Client: Which surface does this 71-residue minibinder cover? Its target is a bacterial nuclear transport factor 2 family protein.

Target sequence: MSQDNENIARRWIDAFNAHDLEKLLSLYDDNAVHFSPKLKLRHPETNGLISGKQSLRSWWQDAFDRLPTLQYNLTSLTSGPNSIFMEYTRVVSGEADMLVAEVLEIKDGLIVASRVYHG

Starting binder: QLDAIIDALEDSGSSEIRVFVRFVRFASRYRPNYGREVFRFLKFLDPEDQRIVKRALRELFGDGEFVDDAQ

Computed backbone of the complex, before any changes:
């Protein structure tokens, strides 16, 4: 099961970099929660926290629409039975690269919570 | 301080402690005001892993500083 969690992380990166919204969402529990500093910045009323696939869909659809060149270049992956820690570089044409860390909390093979930290 | 804790824990056999160590290393390097998130992650660990981390903290800082962390 821990190698299954590493596979979840690699599928996450692949789906995100393909801007394949439904493939990305398929990795998440229906009631998953997500925290992001960029979400906090763009939607301060959320305080950076959203829940549920409908909110996740809206958030990532907006990001892919606004940032067609957005890519995450994975630089480190650490997995355990209940969580995954990813480090990656966020790359967007015309913007400076950004170091990012993301924790994925896993239950029953699905992401139930994700939390983003900027470097 | 946190680097010493990280070094003491890196040879742990537990995969969840390794995830915790990676988070703490990132936080200590880039976000030193993430102490609340570090303590939140500590409580995510199962009880045996929490005990291992707390023991490492006591060995580095003495018993008095972490005796009441259960509060």
């Amino acid at each position: 099961m821990s190698q299954d969690n590493e596979n979840i992380a690699r599928r996450w990166i692949d789906a995100f970099n393909a801007h394949d919204l439904e493939k990305l969402l398929s990795l998440y529990d229906d009631n998953a929660v997500h925290f992001s500093p960029k979400l906090k910045l763009r939607h301060p009323e959320t305080n950076g926290l959203i829940s549920g696939k409908q909110s996740l869909r809206s958030w990532w659809q907006d990001a892919f629409d606004r940032l067609p060149t957005l890519q995450y270049n994975l630089t480190s992956l650490t997995s355990g039975p209940n969580s995954i820690f990813m480090e990656y570089t966020r790359v967007v044409s015309g913007e400076a690269d950004m170091l990012v860390a993301e924790v994925l909390e896993i239950k029953d093979g699905l992401i139930v919570a994700s939390r983003v930290y900027h470097g | 301080q946190l680097d010493a804790i990280i070094d003491a824990l890196e040879d742990s056999g537990s995969s969840e402690i390794r995830v915790f160590v990676r988070f703490v290393r990132f936080a200590s390097r880039y976000r030193p005001n993430y102490g609340r998130e570090v303590f939140r992650f500590l409580k995510f660990l199962d009880p045996e892993d929490q005990r291992i981390v707390k023991r490492a903290l006591r060995e580095l800082f003495g018993d008095g500083e972490f005796v009441d962390d259960a509060q």

Consultant: Its second and third helices lie across the target's beta strands and an adjoining loop. The structures, and every verdict on binding, are computed rather than measured. Each variant is built on the best design so far, called the reference, and compared with it.

Client: Binder F26, in helix 2, rests on a broad target patch including F85, A101 and Y117. After F26N, how well does it bind?

Consultant: Probably less well than before, so F26 stays. No reliable bound arrangement emerges. A small polar amide presumably cannot replace a ring on this largely nonpolar patch.

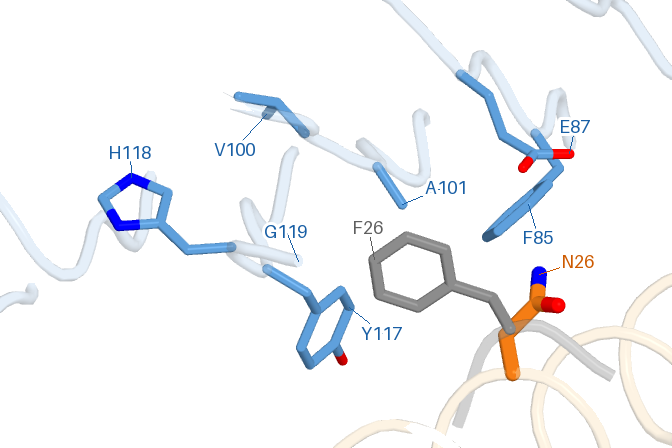
F26N laid onto the reference pose near target F85, A101 and Y117, with the old side chain gray, the new orange and target residues blue. These views use one predicted model apiece and draw its polar contacts as dashes; a bond that most other predictions lack is treated as absent in the text.

Client: Binder E16, in helix 2, meets target G80 to N82 and hydrogen-bonds to the N82 and S83 backbone and the S83 side chain. What happens with E16D?

Consultant: Binding likely goes up, and this becomes the reference. Aspartate keeps those bonds and adds one to the target's N82 side chain. Its shorter reach may seat the helix better, since binder V19 and F23 gain contacts, though F26 loses target V100.

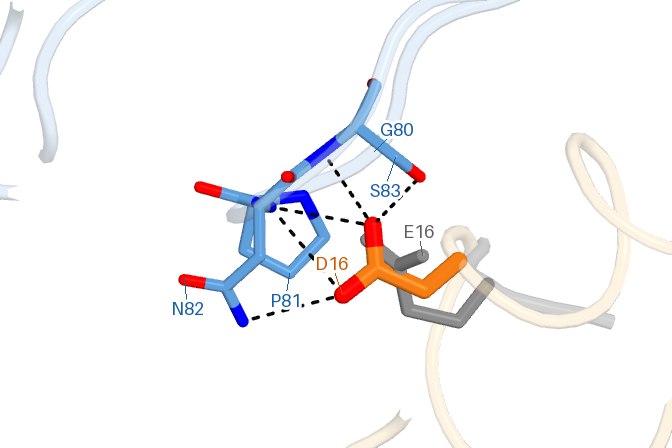
E16D beside target G80, P81, N82 and S83.

Client: Binder S15 grazes target S79 to P81, while F44, in helix 3, leans on target N82 and E105. Does S15E+F44N improve, impair or maintain binding?

Consultant: It likely impairs it severely, and both changes are dropped. The binder has no convincing placement. Glutamate may crowd the loop, or the ring may be missed.

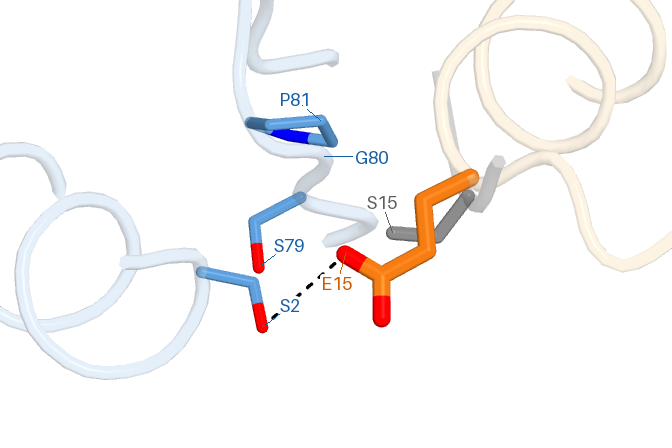
S15E near target S2, S79, G80 and P81.

Client: Binder R31, in the loop after helix 2, only brushes target Y117. Does R31L make the binder stick better?

Consultant: Yes, predicted binding improves, and L31 is kept. Leucine settles against target Y117, while binder F26 loses that contact. An uncharged side chain may suit the ring's surroundings better.

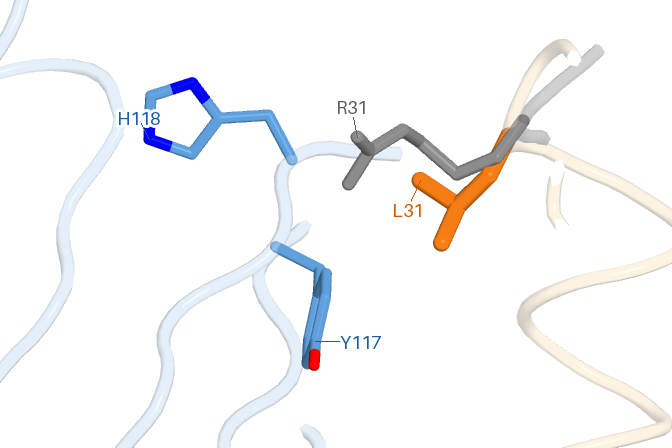
R31L beside target Y117 and H118.

Client: Binder D16 bonds to target N82 and S83, and V19 lies against target T78, S79 and S83 to F85. Is D16T+V19F a better binder than the reference?

Consultant: No, it is predicted to be far poorer, with no dependable pose, and is set aside. Threonine may break the hydrogen bonds, and phenylalanine may not fit.

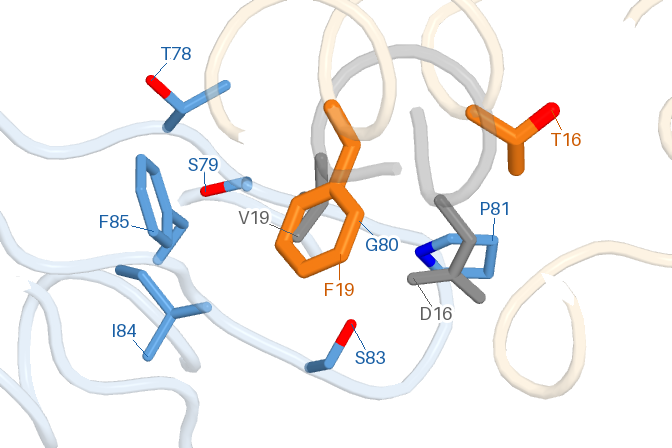
D16T+V19F among target T78 to P81 and S83 to F85.

Client: Binder F26 covers target F85, E87, L99, A101 and G119, and binder F44 meets target N82 and E105. How does F26W+F44I affect recognition?

Consultant: Modelled recognition improves, and both changes carry forward. W26 gives up target L99 but reaches Y117 and H118, while I44 retains target E105. The larger ring plausibly fills its patch better, though either change could be responsible.

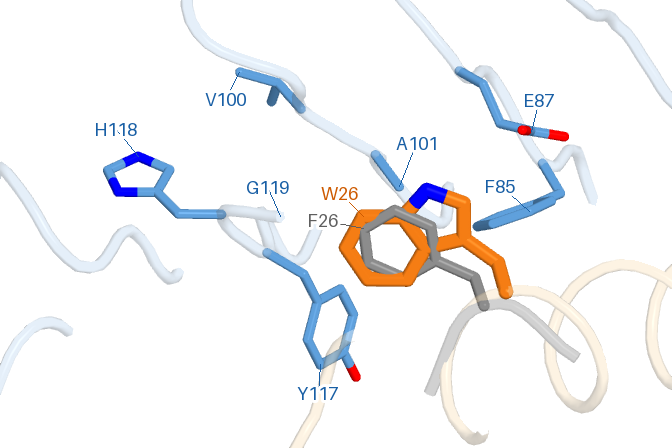
F26W against target F85, E87, A101 and Y117 to G119.

Client: Binder G13 has no lasting contact, S15 skims the target around G80, R18 touches target T78, and V19 sits between target T78 and F85. After G13P+S15G+R18Q+V19A, how well does it bind?

Consultant: Probably better than before, making this the reference. P13 stays clear, G15 and Q18 touch lightly, and A19 keeps only target T78, while binder I44 gains target N82. These mostly thinner contacts do not explain the gain.

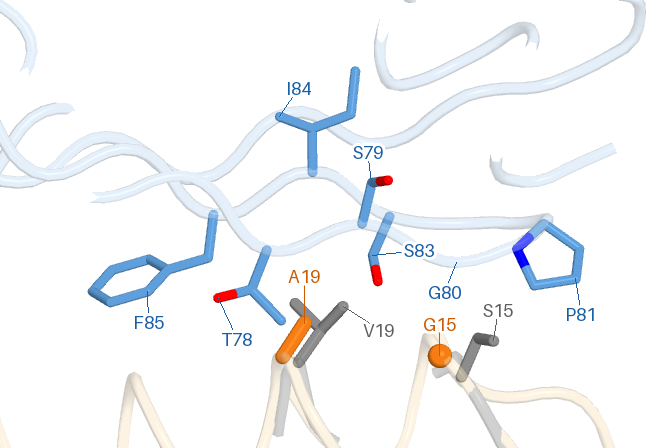
S15G+V19A near target T78 to P81 and F85.

Client: In helix 3, binder E37 hydrogen-bonds to target Y117, and F41 presses on target S83 and V103. What happens with E37N+F41I?

Consultant: Binding likely falls sharply, so the reference stands. No clear pose remains. The shorter side chains may fail to reach their partners, but their effects cannot be separated.

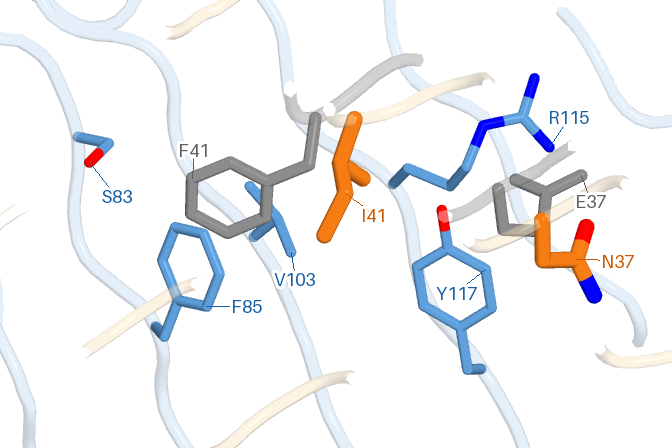
E37N+F41I facing target S83, V103 and Y117.

Client: Binder L31 rests on target Y117. Does L31Q improve, impair or maintain binding?

Consultant: It likely maintains it, and L31 stays. Glutamine also lies on target Y117 and adds a hydrogen bond to the H118 backbone. Leucine's earlier advantage may therefore reflect removing arginine's charge or length more than adding hydrophobicity.

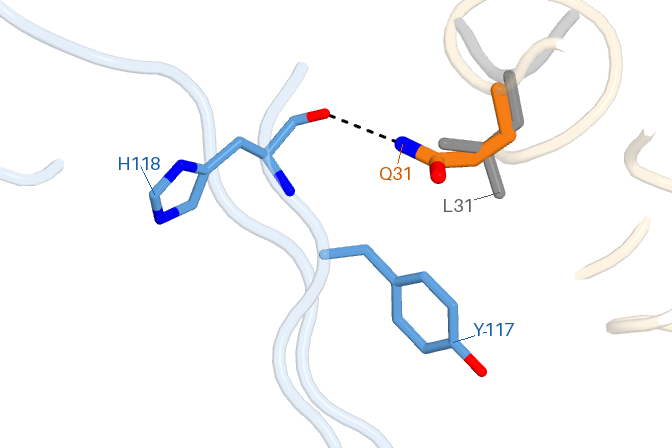
L31Q beside target Y117 and H118.

Client: Binder D16 bonds to target N82 and S83, F41 touches target S83 and V103, and I44 meets target N82, S83 and E105. Does D16E+F41V+I44V stick better?

Consultant: No, predicted binding is much worse, so nothing is kept. E16 lacks the bond to the target's N82 side chain, V41 shifts to target F85, and V44 retains only target E105. Sparser packing may compound the lost bond.

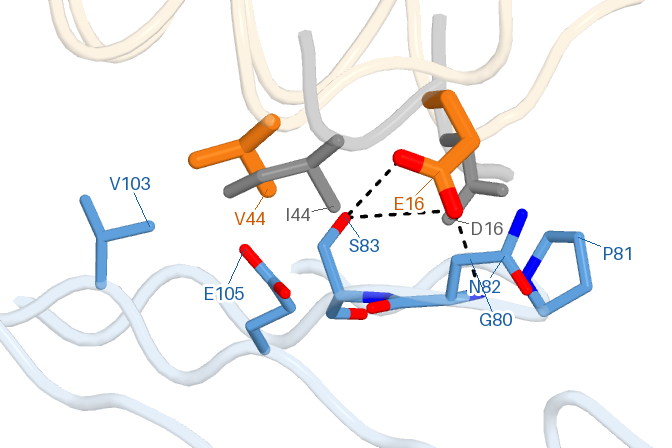
D16E+I44V near target G80 to S83, V103 and E105.

Client: Besides binder D16 at the target loop, A19 touches target T78, R22 spans target T78 and F85, and R40 sits against the like-charged target R115. Is D16L+A19S+R22F+R40D the better binder?

Consultant: No, it is expected to be far poorer and is discarded. It finds no settled position. Leucine cannot make aspartate's side-chain hydrogen bonds, which may outweigh any relief of charge repulsion.

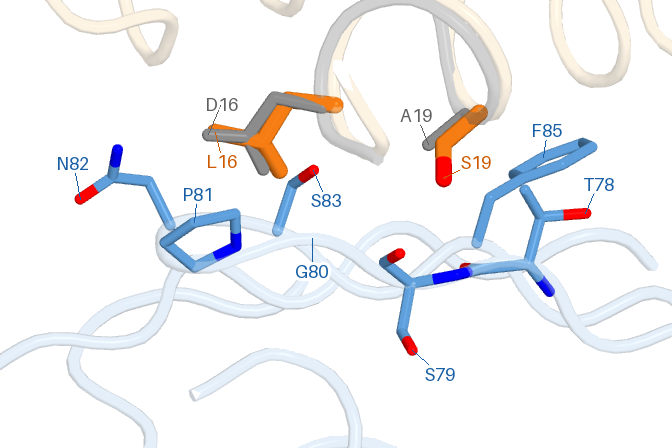
D16L+A19S laid onto the reference pose near target T78 to S83.

Client: Binder I6 in helix 1, L42 in helix 3 and A70 near the chain's end make no persistent target contact. How does I6L+L42A+A70L affect recognition?

Consultant: Predicted recognition improves, and all three are kept. The new residues also stay off the target, so contacts offer no explanation. An effect on the binder's own fold is possible.

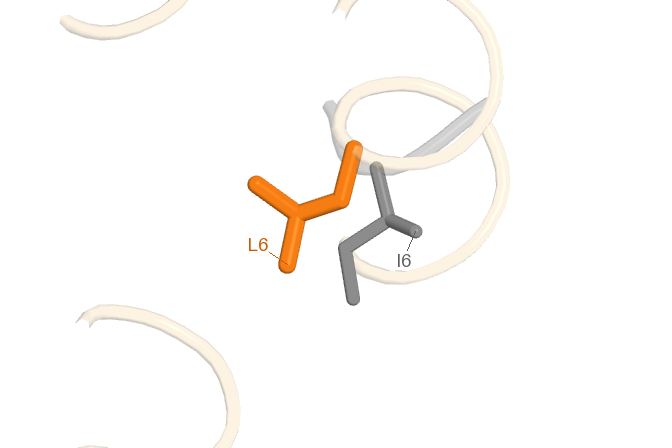
I6L, with no target residue near enough to draw.

Client: Binder D16 bonds to both backbone and side chains of target N82 and S83. After D16S, how well does it bind?

Consultant: Probably far less well, so D16 stays. Serine only skims the loop region and loses those hydrogen bonds. It seems too short to stand in for the carboxylate.

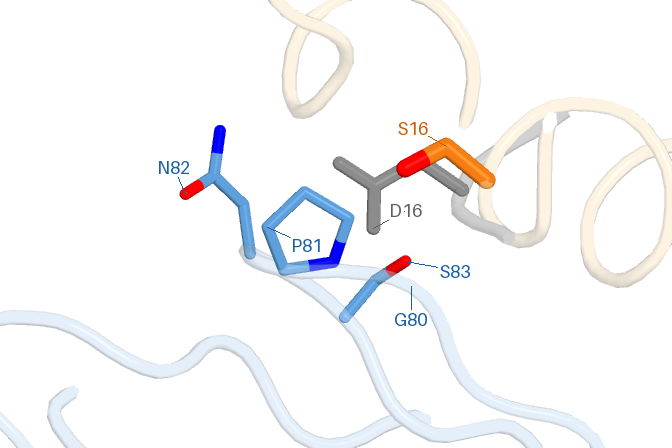
D16S beside target G80 to S83.

Client: Binder D16 holds that loop, Q18 brushes target T78, A19 rests on it, and I44 meets target N82 and E105. What happens with D16E+Q18N+A19K+I44K?

Consultant: Binding likely drops steeply, leaving the reference unchanged. No trustworthy pose appears. Lysine may be too long at binder position 19, though any of these changes could contribute.

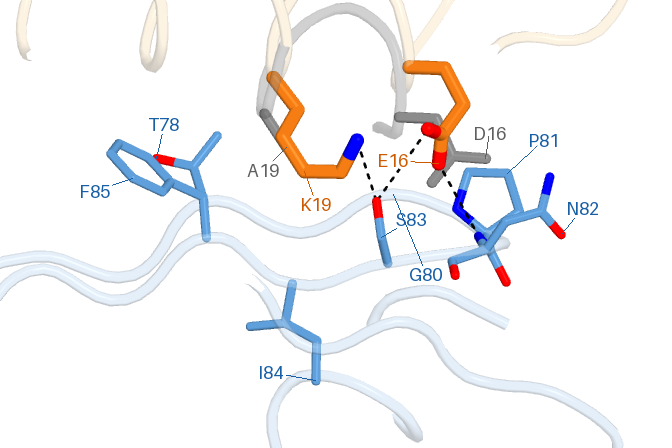
D16E+A19K near target T78 and G80 to F85.

Client: With binder D16 bonded to target N82 and S83, does D16E alone improve, impair or maintain binding?

Consultant: It likely impairs it, so aspartate remains. E16 again misses the target's N82 side chain, and binder R22 loses target T78. New bonds from binder D46 and the I44 backbone to target N82 apparently do not compensate. With charge unchanged, length seems to matter.

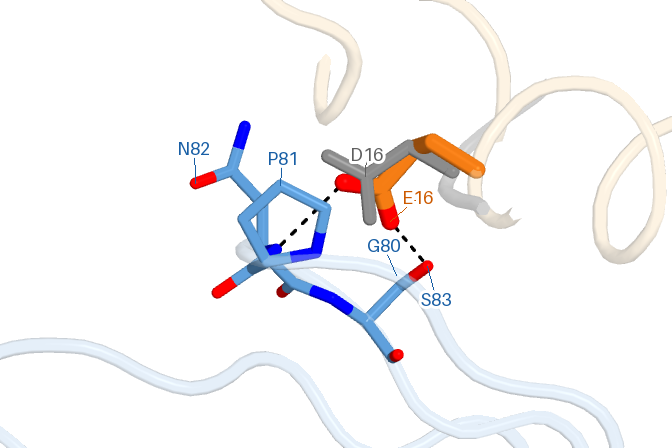
D16E beside target G80 to S83.

Client: Binder I44 lies against target N82 and E105. Does I44Y make it stick better?

Consultant: No, computed binding is much worse, with no credible placement, and I44 stays. Earlier designs accommodate phenylalanine here, so the trouble may be tyrosine's hydroxyl, or a ring in this altered binder.

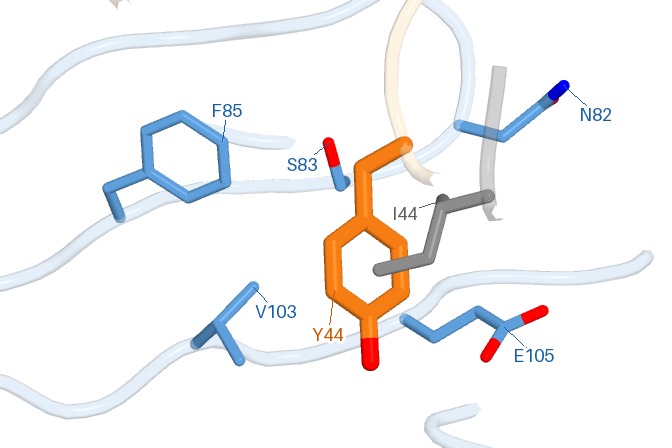
I44Y near target N82, S83, V103 and E105.

Client: Binder D16 holds the target loop, R22 bonds to target S76 and lies over T78 and F85, and binder Q50 has no steady contact. Is D16E+R22K+Q50R better than the reference?

Consultant: No, it is predicted to be poorer and is not kept. E16 loses the target N82 side-chain bond, K22 keeps its packing but loses target S76, and R50 stays clear. Binder W26 and I44 gain contacts, yet D16E, unfavorable alone, could account for the decline.

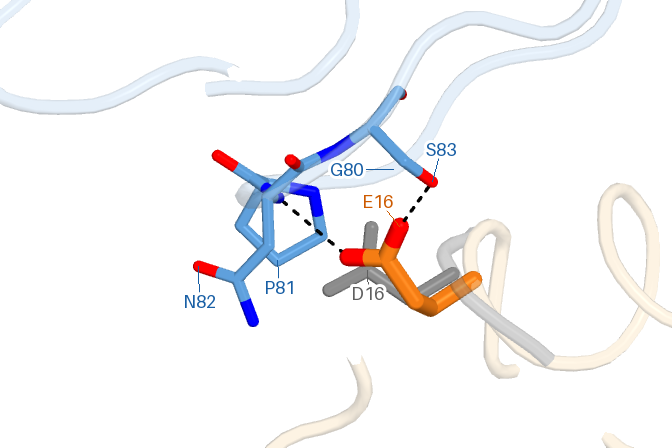
D16E near target G80, P81, N82 and S83.

Client: Which design comes out best overall?

Consultant: The one carrying I6L+G13P+S15G+E16D+R18Q+V19A+F26W+R31L+L42A+F44I+A70L. It is predicted to bind far better than the start, with a confidently modelled interface.

Its sequence: QLDAILDALEDSPSGDIQAFVRFVRWASRYLPNYGREVFRFAKILDPEDQRIVKRALRELFGDGEFVDDLQ

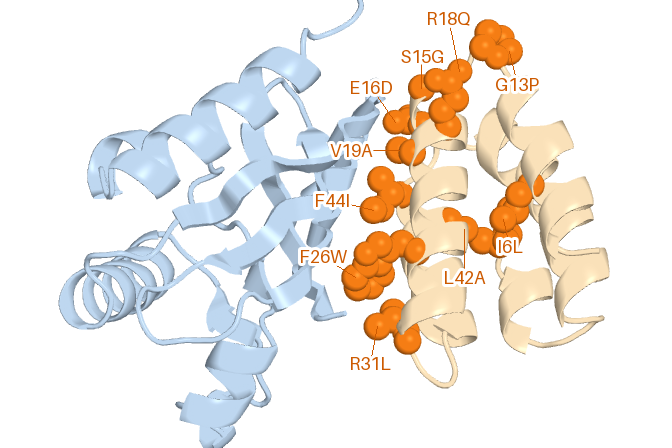
The whole final complex, with the target pale blue, the binder pale orange and side chains that differ from the start as orange spheres.

Client: What does this target want from a binder?

Consultant: The predictions most clearly favor aspartate at binder position 16, hydrogen-bonded to target N82 and S83. They also favor a large aromatic at 26, flanked by binder F23 and Y30, over the target surface around F85, A101 and Y117. At binder position 31, uncharged leucine or glutamine suits target Y117.

The best design also has a small A19 on target T78, R22 bonded to target S76, E37 bonded to target Y117, and hydrophobic F41 and I44 by target V103 and E105, though the evidence for these comes mostly from combined changes.

The predictions argue against glutamate or serine at binder position 16, asparagine at 26 and tyrosine at 44. More tentatively, they discourage bulky side chains at 19 and smaller ones at 41.